Researcher: The target is a winged helix-turn-helix transcriptional regulator from a Candidatus Aenigmatarchaeota archaeon, possibly just one domain of it: MKVESNFVRVFGDTPINRLWDFLIDTRGLFDFSMTDICEVADISWNTLKRIFPKFVEEGIVKETRKIGRATMYMLNENHPKSAFMINMHKAINMVFAHGGHFKLEVVVKNRNSAPVRLEITKSTLKPLSPKTE

The starting design is a 71-residue minibinder: MTKEEFKKIIEEGKKVIKEMEKKHPNSPETKERVENLKKFIERVESSLNNEHYANKLTKLIKSQIKKLKKQ

This is the structural model for those sequences.
């Protein structure tokens, strides 16, 4: 039986979401070529060529080094989008692992605000239901 | 996936680490790759224990084997 990540199950099995899932799961471990990403994340070369440059241009991924003809990349964990997606990925995994809800505190560094608190529960991922009985 | 299948995948990863260390024992690049692969294996062993991580580890092992054959 094929197993999908909880992140892909929530947001859909698309190439962009496979790329995010891969980058987050391997963050801080080692860098990759585009060919490595195709192989491990199951994204076609033509598709990755279309979407990956936008991740590089925005600074979501960073170039780390060149090895022969290959450029190596890694998730830029300091980018605001990366930080947000990492926390979302963690929250989704925690909700599904425990079957309940968690209070997630998102700390937004800014001069004038307290931390933003989010509550994510399994029930917030479903359509509204009336009270039973 | 069974516990035996998880154990086999983890042992294959550890075997690749030993072969990388044997083939290029003093390479700074090899030392970095080995450390990163060790950390990924630790994540597979300790955090979620699911087929998603096992599948990714398997693909990473295959990629590392291909790189070793080119050297």
């Amino acid at each position: 039986m094929k197993v999908e990540s909880n992140f892909v199950r929530v947001f859909g099995d698309t190439p962009i979401n496979r790329l995010w899932d891969f980058l987050i799961d391997t963050r801080g471990l080692f860098d990759f070529s585009m060919t490595d990403i195709c192989e491990v994340a199951d994204i076609s070369w033509n598709t990755l060529k279309r979407i990956f440059p936008k991740f590089v241009e925005e600074g979501i991924v960073k170039e780390t080094r060149k090895i022969g003809r290959a450029t190596m990349y890694m998730l830029n964990e300091n980018h605001p989008k990366s930080a947000f997606m990492i926390n979302m990925h963690k929250a989704i995994n925690m909700v599904f692992a425990h079957g309940g809800h968690f209070k997630l505190e998102v700390v937004v560094k800014n001069r004038n605000s307290a931390p933003v608190r989010l509550e994510i529960t399994k029930s917030t991922l479903k359509p509204l239901s009336p009270k039973t009985e | 996936m069974t516990k035996e299948e998880f154990k086999k995948i983890i042992e294959e990863g550890k075997k690749v680490i030993k072969e990388m260390e044997k083939k290029h024992p003093n390479s700074p690049e090899t030392k970095e790759r080995v450390e990163n692969l060790k950390k990924f294996i630790e994540r597979v062993e300790s955090s979620l224990n699911n087929e998603h991580y096992a599948n990714k580890l398997t693909k990473l092992i295959k990629s590392q084997i291909k790189k070793l054959k080119k050297q």

How does it sit?

Modeller: The structures and the changes in binding are all predictions, not measurements. Binder helices 2 and 3 form the interface. Phe40 and Leu60 cover a hydrophobic patch made of target Leu29, Phe30, Phe32 and Val40. Binder His52, Lys56 and Lys67 meet an acidic stretch that includes target Asp21, Asp25 and Asp36.

Researcher: What happens to the binder with Asn36 to Ser, Lys39 to Gln and Tyr53 to Phe?

Modeller: Predicted binding is about the same, so the starting design stays. The pose shifts. On helix 2, Ser36 hydrogen-bonds to target Arg65 instead of the Leu29 backbone, while position 39 remains peripheral. On helix 3, Phe53 trades a hydrogen bond to target Asp25 for packing against Leu29. Gains and losses may cancel.

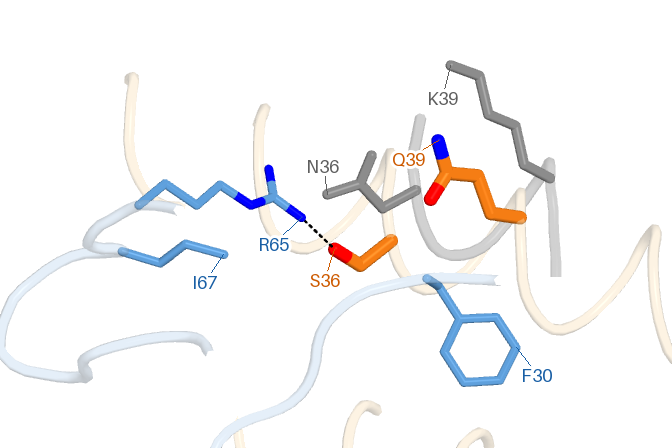
Asn36 to Ser and Lys39 to Gln near target Phe30, Arg65 and Ile67, with the old binder overlaid on the new pose, old side chains gray, new ones orange and target residues blue. Here and below, any dashes link polar atoms that lie close in one sampled model; the discussion ignores those that don't recur across predictions.

Researcher: And Glu29 to Gln, Asn36 to Phe and Leu60 to Phe?

Modeller: Predicted binding is weaker, and the candidate has no reliable pose. Glu29 only grazes the target, but Phe36 cannot make asparagine's side-chain hydrogen bond. A rigid ring may also fit poorly where Leu60 nestles among target Phe30, Phe32 and Val40.

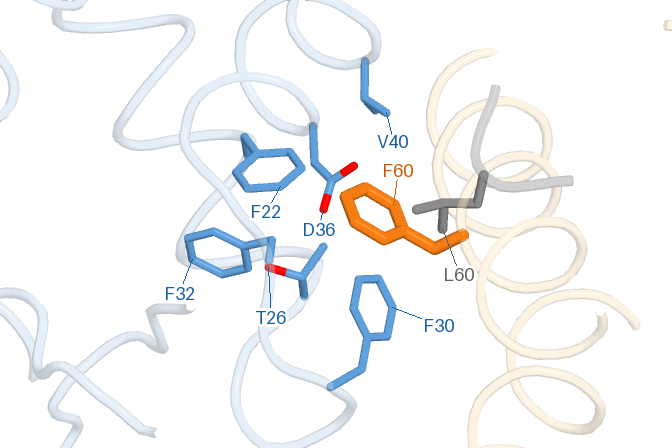
Leu60 to Phe among target Phe30, Phe32 and Val40.

Researcher: What about Leu48 to Thr, Glu51 to Asp, Lys56 to Glu and Lys66 to Phe?

Modeller: They weaken predicted binding, leaving the placement uncertain. Leu48, in a loop, and Lys66 have little contact to lose. Glu51 rests on target Val3, and the charge reversal at 56 gives up salt bridges to target Asp21 and Asp25, but no single substitution can be blamed.

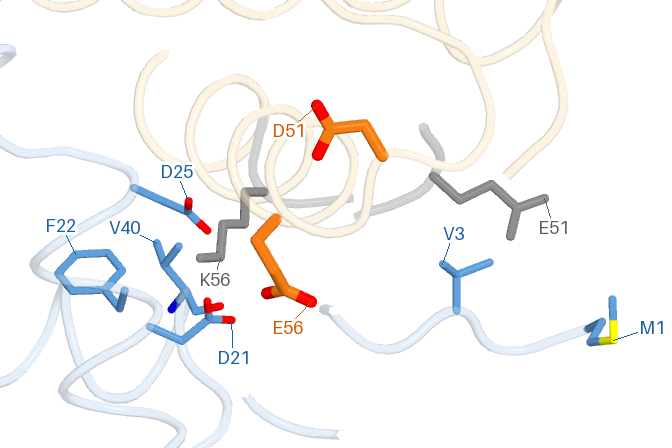
Lys56 to Glu and Glu51 to Asp, overlaid on the earlier pose near target Val3, Asp21 and Asp25.

Researcher: Suppose we take Leu48 to Tyr, Glu51 to Pro, Tyr53 to Met and Leu60 to Arg.

Modeller: Predicted binding is weaker, with no trustworthy arrangement. Met53 lacks the hydroxyl that bonds to target Asp25. Arg60 brings a charge to the hydrophobic patch, where shedding its water would probably be costly.

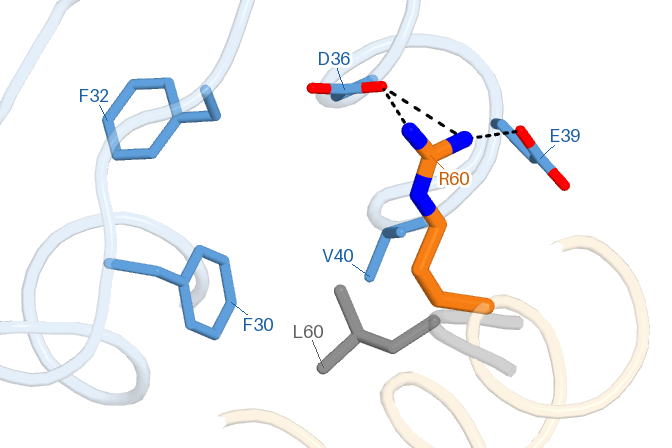
Leu60 to Arg beside target Phe30, Phe32 and Val40.

Researcher: How does Leu60 to Arg fare with Arg33 to Gln, Phe40 to Ile and Lys67 to Gln?

Modeller: This candidate is also predicted to bind more weakly, and its pose is unresolved. Besides the charge at 60, it loses the ring that lies against target Leu29 and the lysine that pairs with target Asp36.

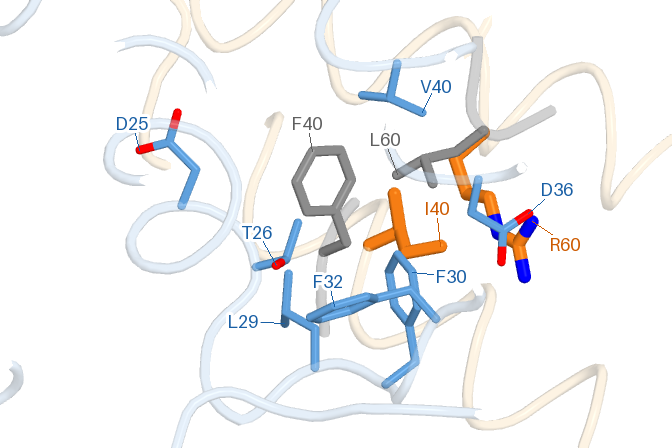
Leu60 to Arg and Phe40 to Ile near target Leu29, Phe30 and Phe32.

Researcher: What of Glu29 to Val, Lys39 to Ala and Glu51 to Asn?

Modeller: Weaker predicted binding, without a dependable pose. Glu29 and Lys39 hardly reach the target, and Glu51 just leans on target Val3, so the contacts offer little explanation.

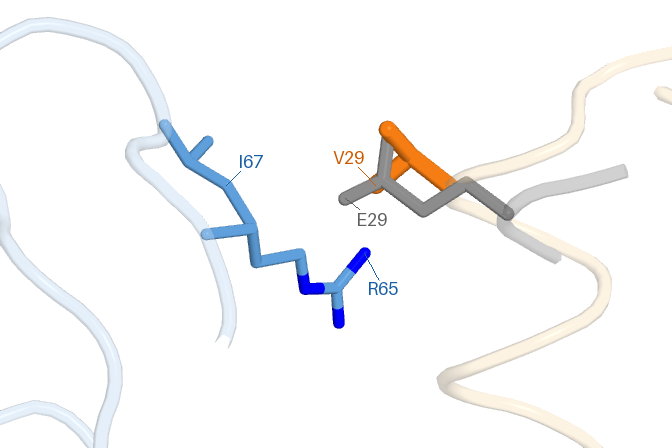
Glu29 to Val, overlaid on the earlier pose near target Arg65 and Ile67.

Researcher: And Lys56 to Gln, Lys59 to Tyr and Ser63 to Asp, all on helix 3?

Modeller: Predicted binding weakens, and no clear pose emerges. The lysines' salt bridges to target Asp21, Asp25 and Asp42 are forfeited. Asp63 may also repel target Asp36, to which the serine hydrogen-bonds.

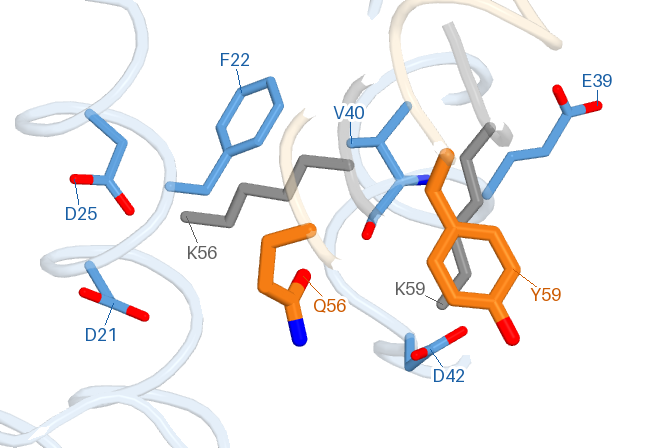
Lys56 to Gln and Lys59 to Tyr, overlaid on the earlier pose near target Asp21, Asp25 and Asp42.

Researcher: What comes of Asn36 to Asp, Glu51 to Arg and Lys56 to Glu?

Modeller: Predicted binding is stronger, making this the best design so far. The pose shifts: binder Asp36 forms a salt bridge with target Arg65, and binder Glu32 and Arg33 settle against target Ile67. Arg51 lets go of target Val3. Surprisingly, Glu56 lies near target Asp21 and Asp25, and binder Asp36 near target Asp31. The new helix 2 contacts may outweigh those repulsions.

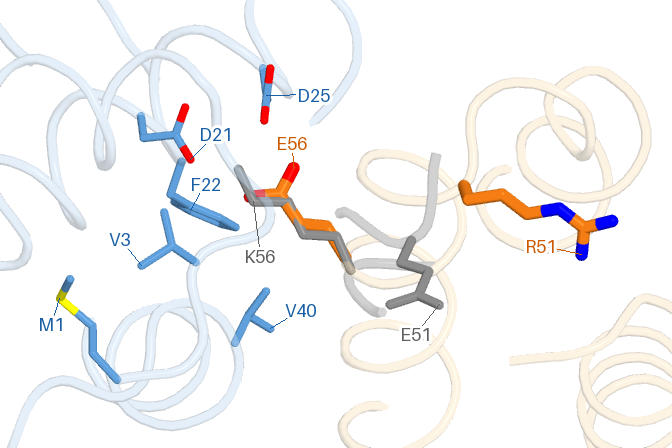
Lys56 to Glu and Glu51 to Arg near target Val3, Asp21 and Asp25.

Researcher: From that design, what does Tyr53 to Phe do alone?

Modeller: It strengthens predicted binding and is carried forward. In the shifted pose, the tyrosine has already lost its hydrogen bond to target Asp25. Phenylalanine keeps the packing there and adds target Leu29, so dropping the hydroxyl plausibly suits this partly greasy spot.

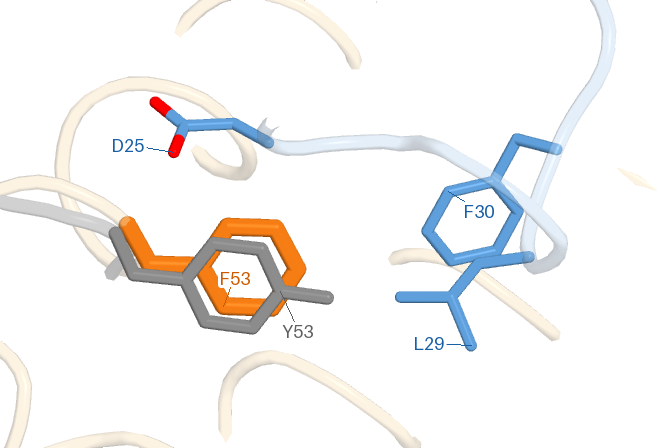
Tyr53 to Phe beside target Asp25, Leu29 and Phe30.

Researcher: How about Arg33 to Gln, Glu56 to Leu and Leu60 to Lys?

Modeller: Predicted binding is far weaker, and the binder cannot be placed with confidence. Leu56 removes a repulsion, but Lys60 puts a charge where leucine touches target Val40, and Gln33 may lose the packing against target Ile67.

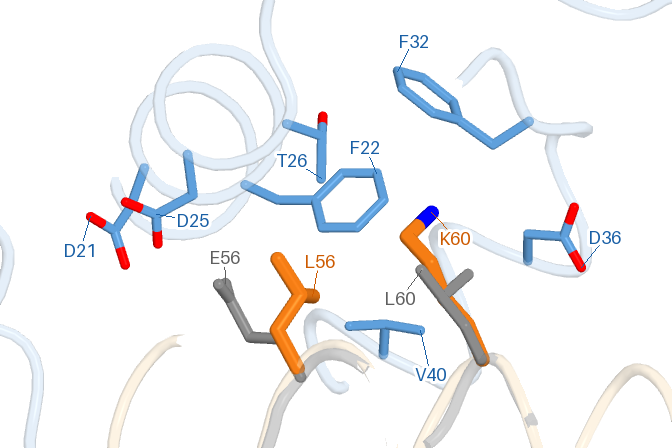
Glu56 to Leu and Leu60 to Lys, overlaid on the earlier pose near target Asp25, Phe32 and Val40.

Researcher: And Glu32 to Ala, Phe40 to Tyr, Lys59 to Val and Lys67 to Tyr?

Modeller: Predicted binding is weaker. Tyr40 still meets target Phe30, and Val59 extends from target Val40 to Met1 and Glu39. However, Ala32 loses a salt bridge to target Arg65, and Tyr67 abandons the bonds to target Ser33, Thr35 and Asp36. Binder Ser63 and Lys66 lose polar contacts too, which the added packing apparently cannot repay.

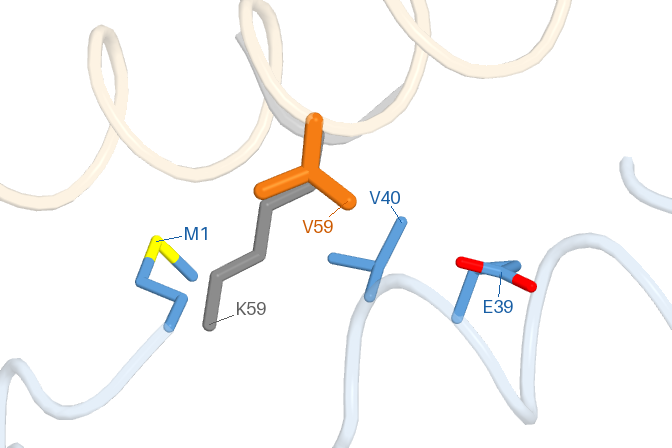
Lys59 to Val beside target Met1, Glu39 and Val40.

Researcher: What about Arg33 to Ala, Lys39 to Tyr, Glu56 to Ile and Lys66 to Leu?

Modeller: Much weaker predicted binding, with no credible pose. Ala33 has little side chain to offer target Ile67, and Leu66 cannot keep the salt bridge to target Glu39. Again, a hydrophobic residue at 56 fails to rescue the combination.

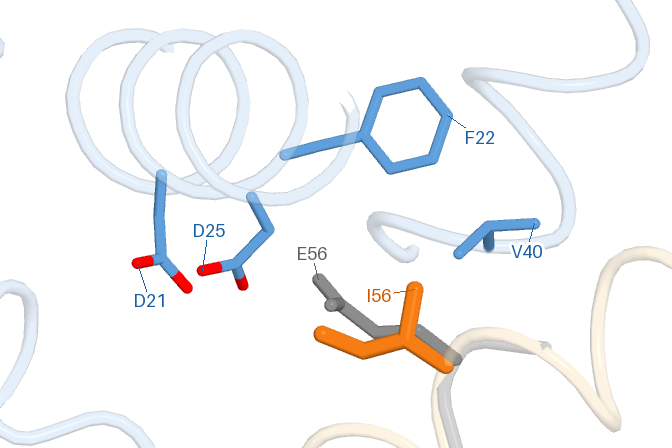
Glu56 to Ile, overlaid on the earlier pose near target Asp21, Asp25 and Val40.

Researcher: What does His52 to Val do by itself?

Modeller: Predicted binding becomes far weaker. Early in helix 3, the histidine hydrogen-bonds to target Asp21 and Asp25 and lies against Glu4 and Ser5. Valine, short and nonpolar, holds none of these, and binder Phe53 slips off Asp25. The histidine appears to anchor this end.

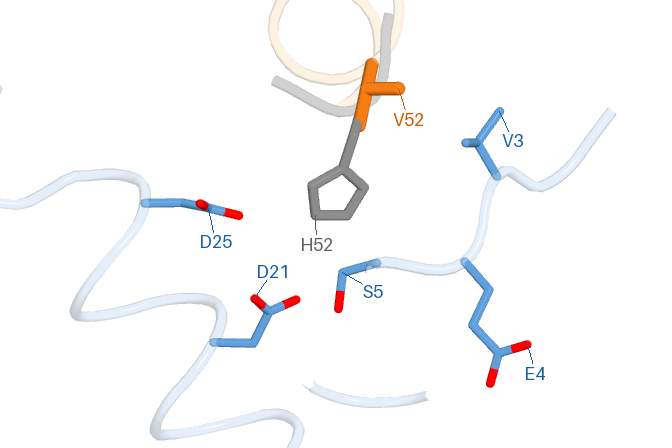
His52 to Val near target Glu4, Ser5, Asp21 and Asp25.

Researcher: And Phe40 to Arg alone?

Modeller: That greatly weakens predicted binding and leaves the pose in doubt. This helix 2 ring rests against target Phe30, and a flexible, charged side chain is probably a poor substitute on an aromatic surface.

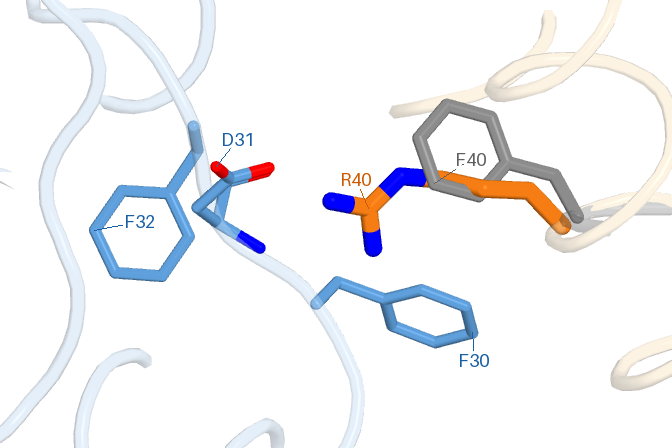
Phe40 to Arg, overlaid on the earlier pose near target Phe30, Asp31 and Phe32.

Researcher: Take Glu29 to Asp, Arg33 to Leu, Leu60 to Ile and Ser63 to Leu.

Modeller: Predicted binding is much weaker. The binder adopts a different pose, with Ile60 spreading from target Val40 to Phe22, Thr26 and Phe30. But Leu63 replaces the hydrogen bond to target Asp36 with packing, and positions 29 and 33 release target Gly68 and Ile67. Central packing seems insufficient when helix 2 loses that hold.

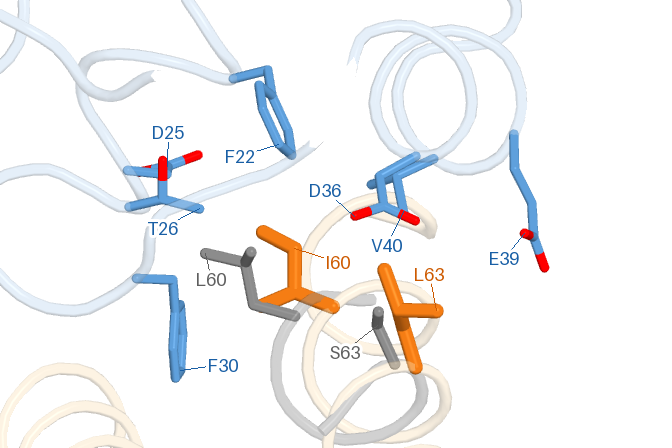
Leu60 to Ile and Ser63 to Leu near target Phe22, Phe30, Asp36 and Val40, with the old binder overlaid on the new pose.

Researcher: What is the effect of Lys67 to Tyr on its own?

Modeller: Far weaker predicted binding. Near the end of helix 3, lysine hydrogen-bonds to target Ser33 and Thr35 and pairs with Asp36, whereas tyrosine finds no lasting partner. Binder His52 and Phe53 also lose contacts, suggesting that the lysine steadies the whole helix on the target.

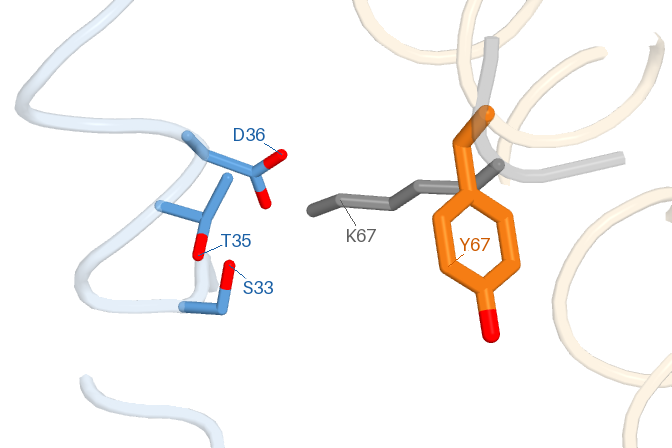
Lys67 to Tyr near target Ser33, Thr35 and Asp36.

Researcher: And Glu32 to Asp, Arg51 to Pro, Leu60 to Met and Ser63 to Asn?

Modeller: Predicted binding is stronger, and this becomes the best design so far. Flexible Met60 reaches target Phe30 and Phe32 as well as Val40. Asn63 keeps the hydrogen bond to target Asp36 and also touches Glu39. Pro51, at the helix start where proline is well tolerated, rests on target Val3. Asp32 stays against target Ile67 but loses the Arg65 salt bridge. The credit belongs to the group.

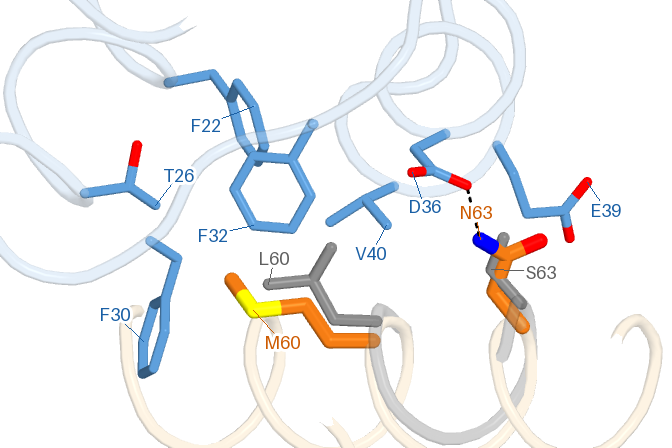
Leu60 to Met and Ser63 to Asn among target Phe30, Phe32, Asp36, Glu39 and Val40.

Researcher: From there, what about Asp36 to Asn, Phe40 to Arg and Glu56 to Lys?

Modeller: Predicted binding is far weaker. Lys56 regains salt bridges to target Asp21 and Asp25, but binder His52 loses its hydrogen bonds to them. Asn36 exchanges target Arg65 for Asp31. Arg40 pairs with target Asp36, yet both it and Met60 leave target Phe32. The new charge pairs apparently cannot make up for these losses.

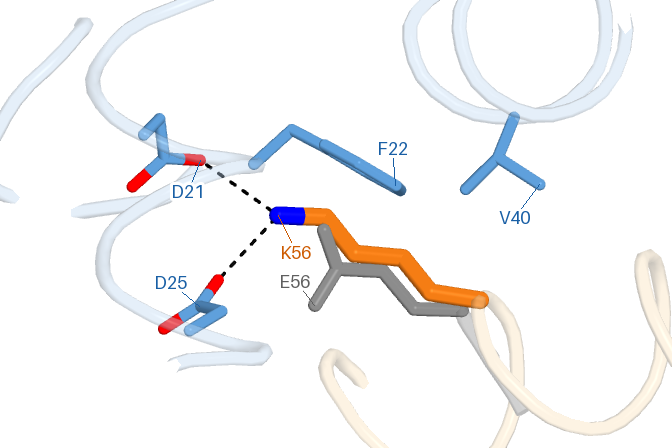
Glu56 to Lys near target Asp21, Asp25 and Val40.

Researcher: Which design is best overall?

Modeller: The one with Asp32, Asp36, Pro51, Phe53, Glu56, Met60 and Asn63. Its interface is confidently modelled, and its predicted binding is far stronger than the starting design's: MTKEEFKKIIEEGKKVIKEMEKKHPNSPETKDRVEDLKKFIERVESSLNNPHFANELTKMIKNQIKKLKKQ

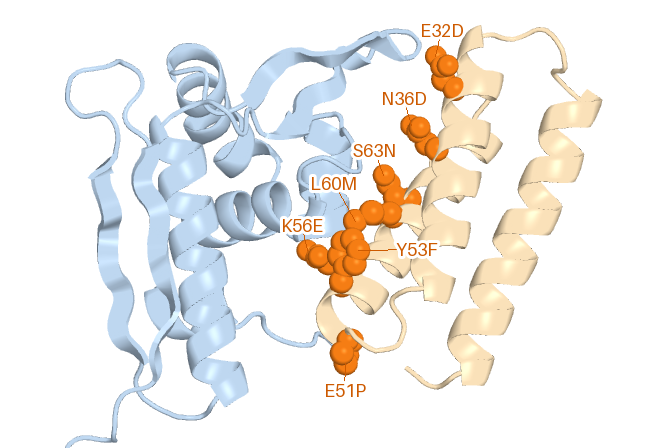
The final complex, with the target pale blue, the binder pale orange and side chains that differ from the start as orange spheres.

Researcher: So what does this target want from a binder?

Modeller: The predictions favor a hydrophobic centre between polar anchors. Phe40, Phe53 and Met60 cover target Leu29, Phe30, Phe32 and Val40. His52 hydrogen-bonds to target Asp21 and Asp25 at one end, and Lys67 holds target Ser33, Thr35 and Asp36 at the other. Single substitutions support the choices at 40, 52, 53 and 67. Evidence from combinations favors an acid at 36 facing target Arg65, a long side chain at 33 against target Ile67, and a neutral hydrogen-bond donor at 63.

The predictions argue against positive charge at 40 or 60, and against swapping the polar anchors for hydrophobic or aromatic residues. They also caution against judging by charge pairs alone: the best design keeps Glu56 beside target aspartates, although that substitution is never tested by itself.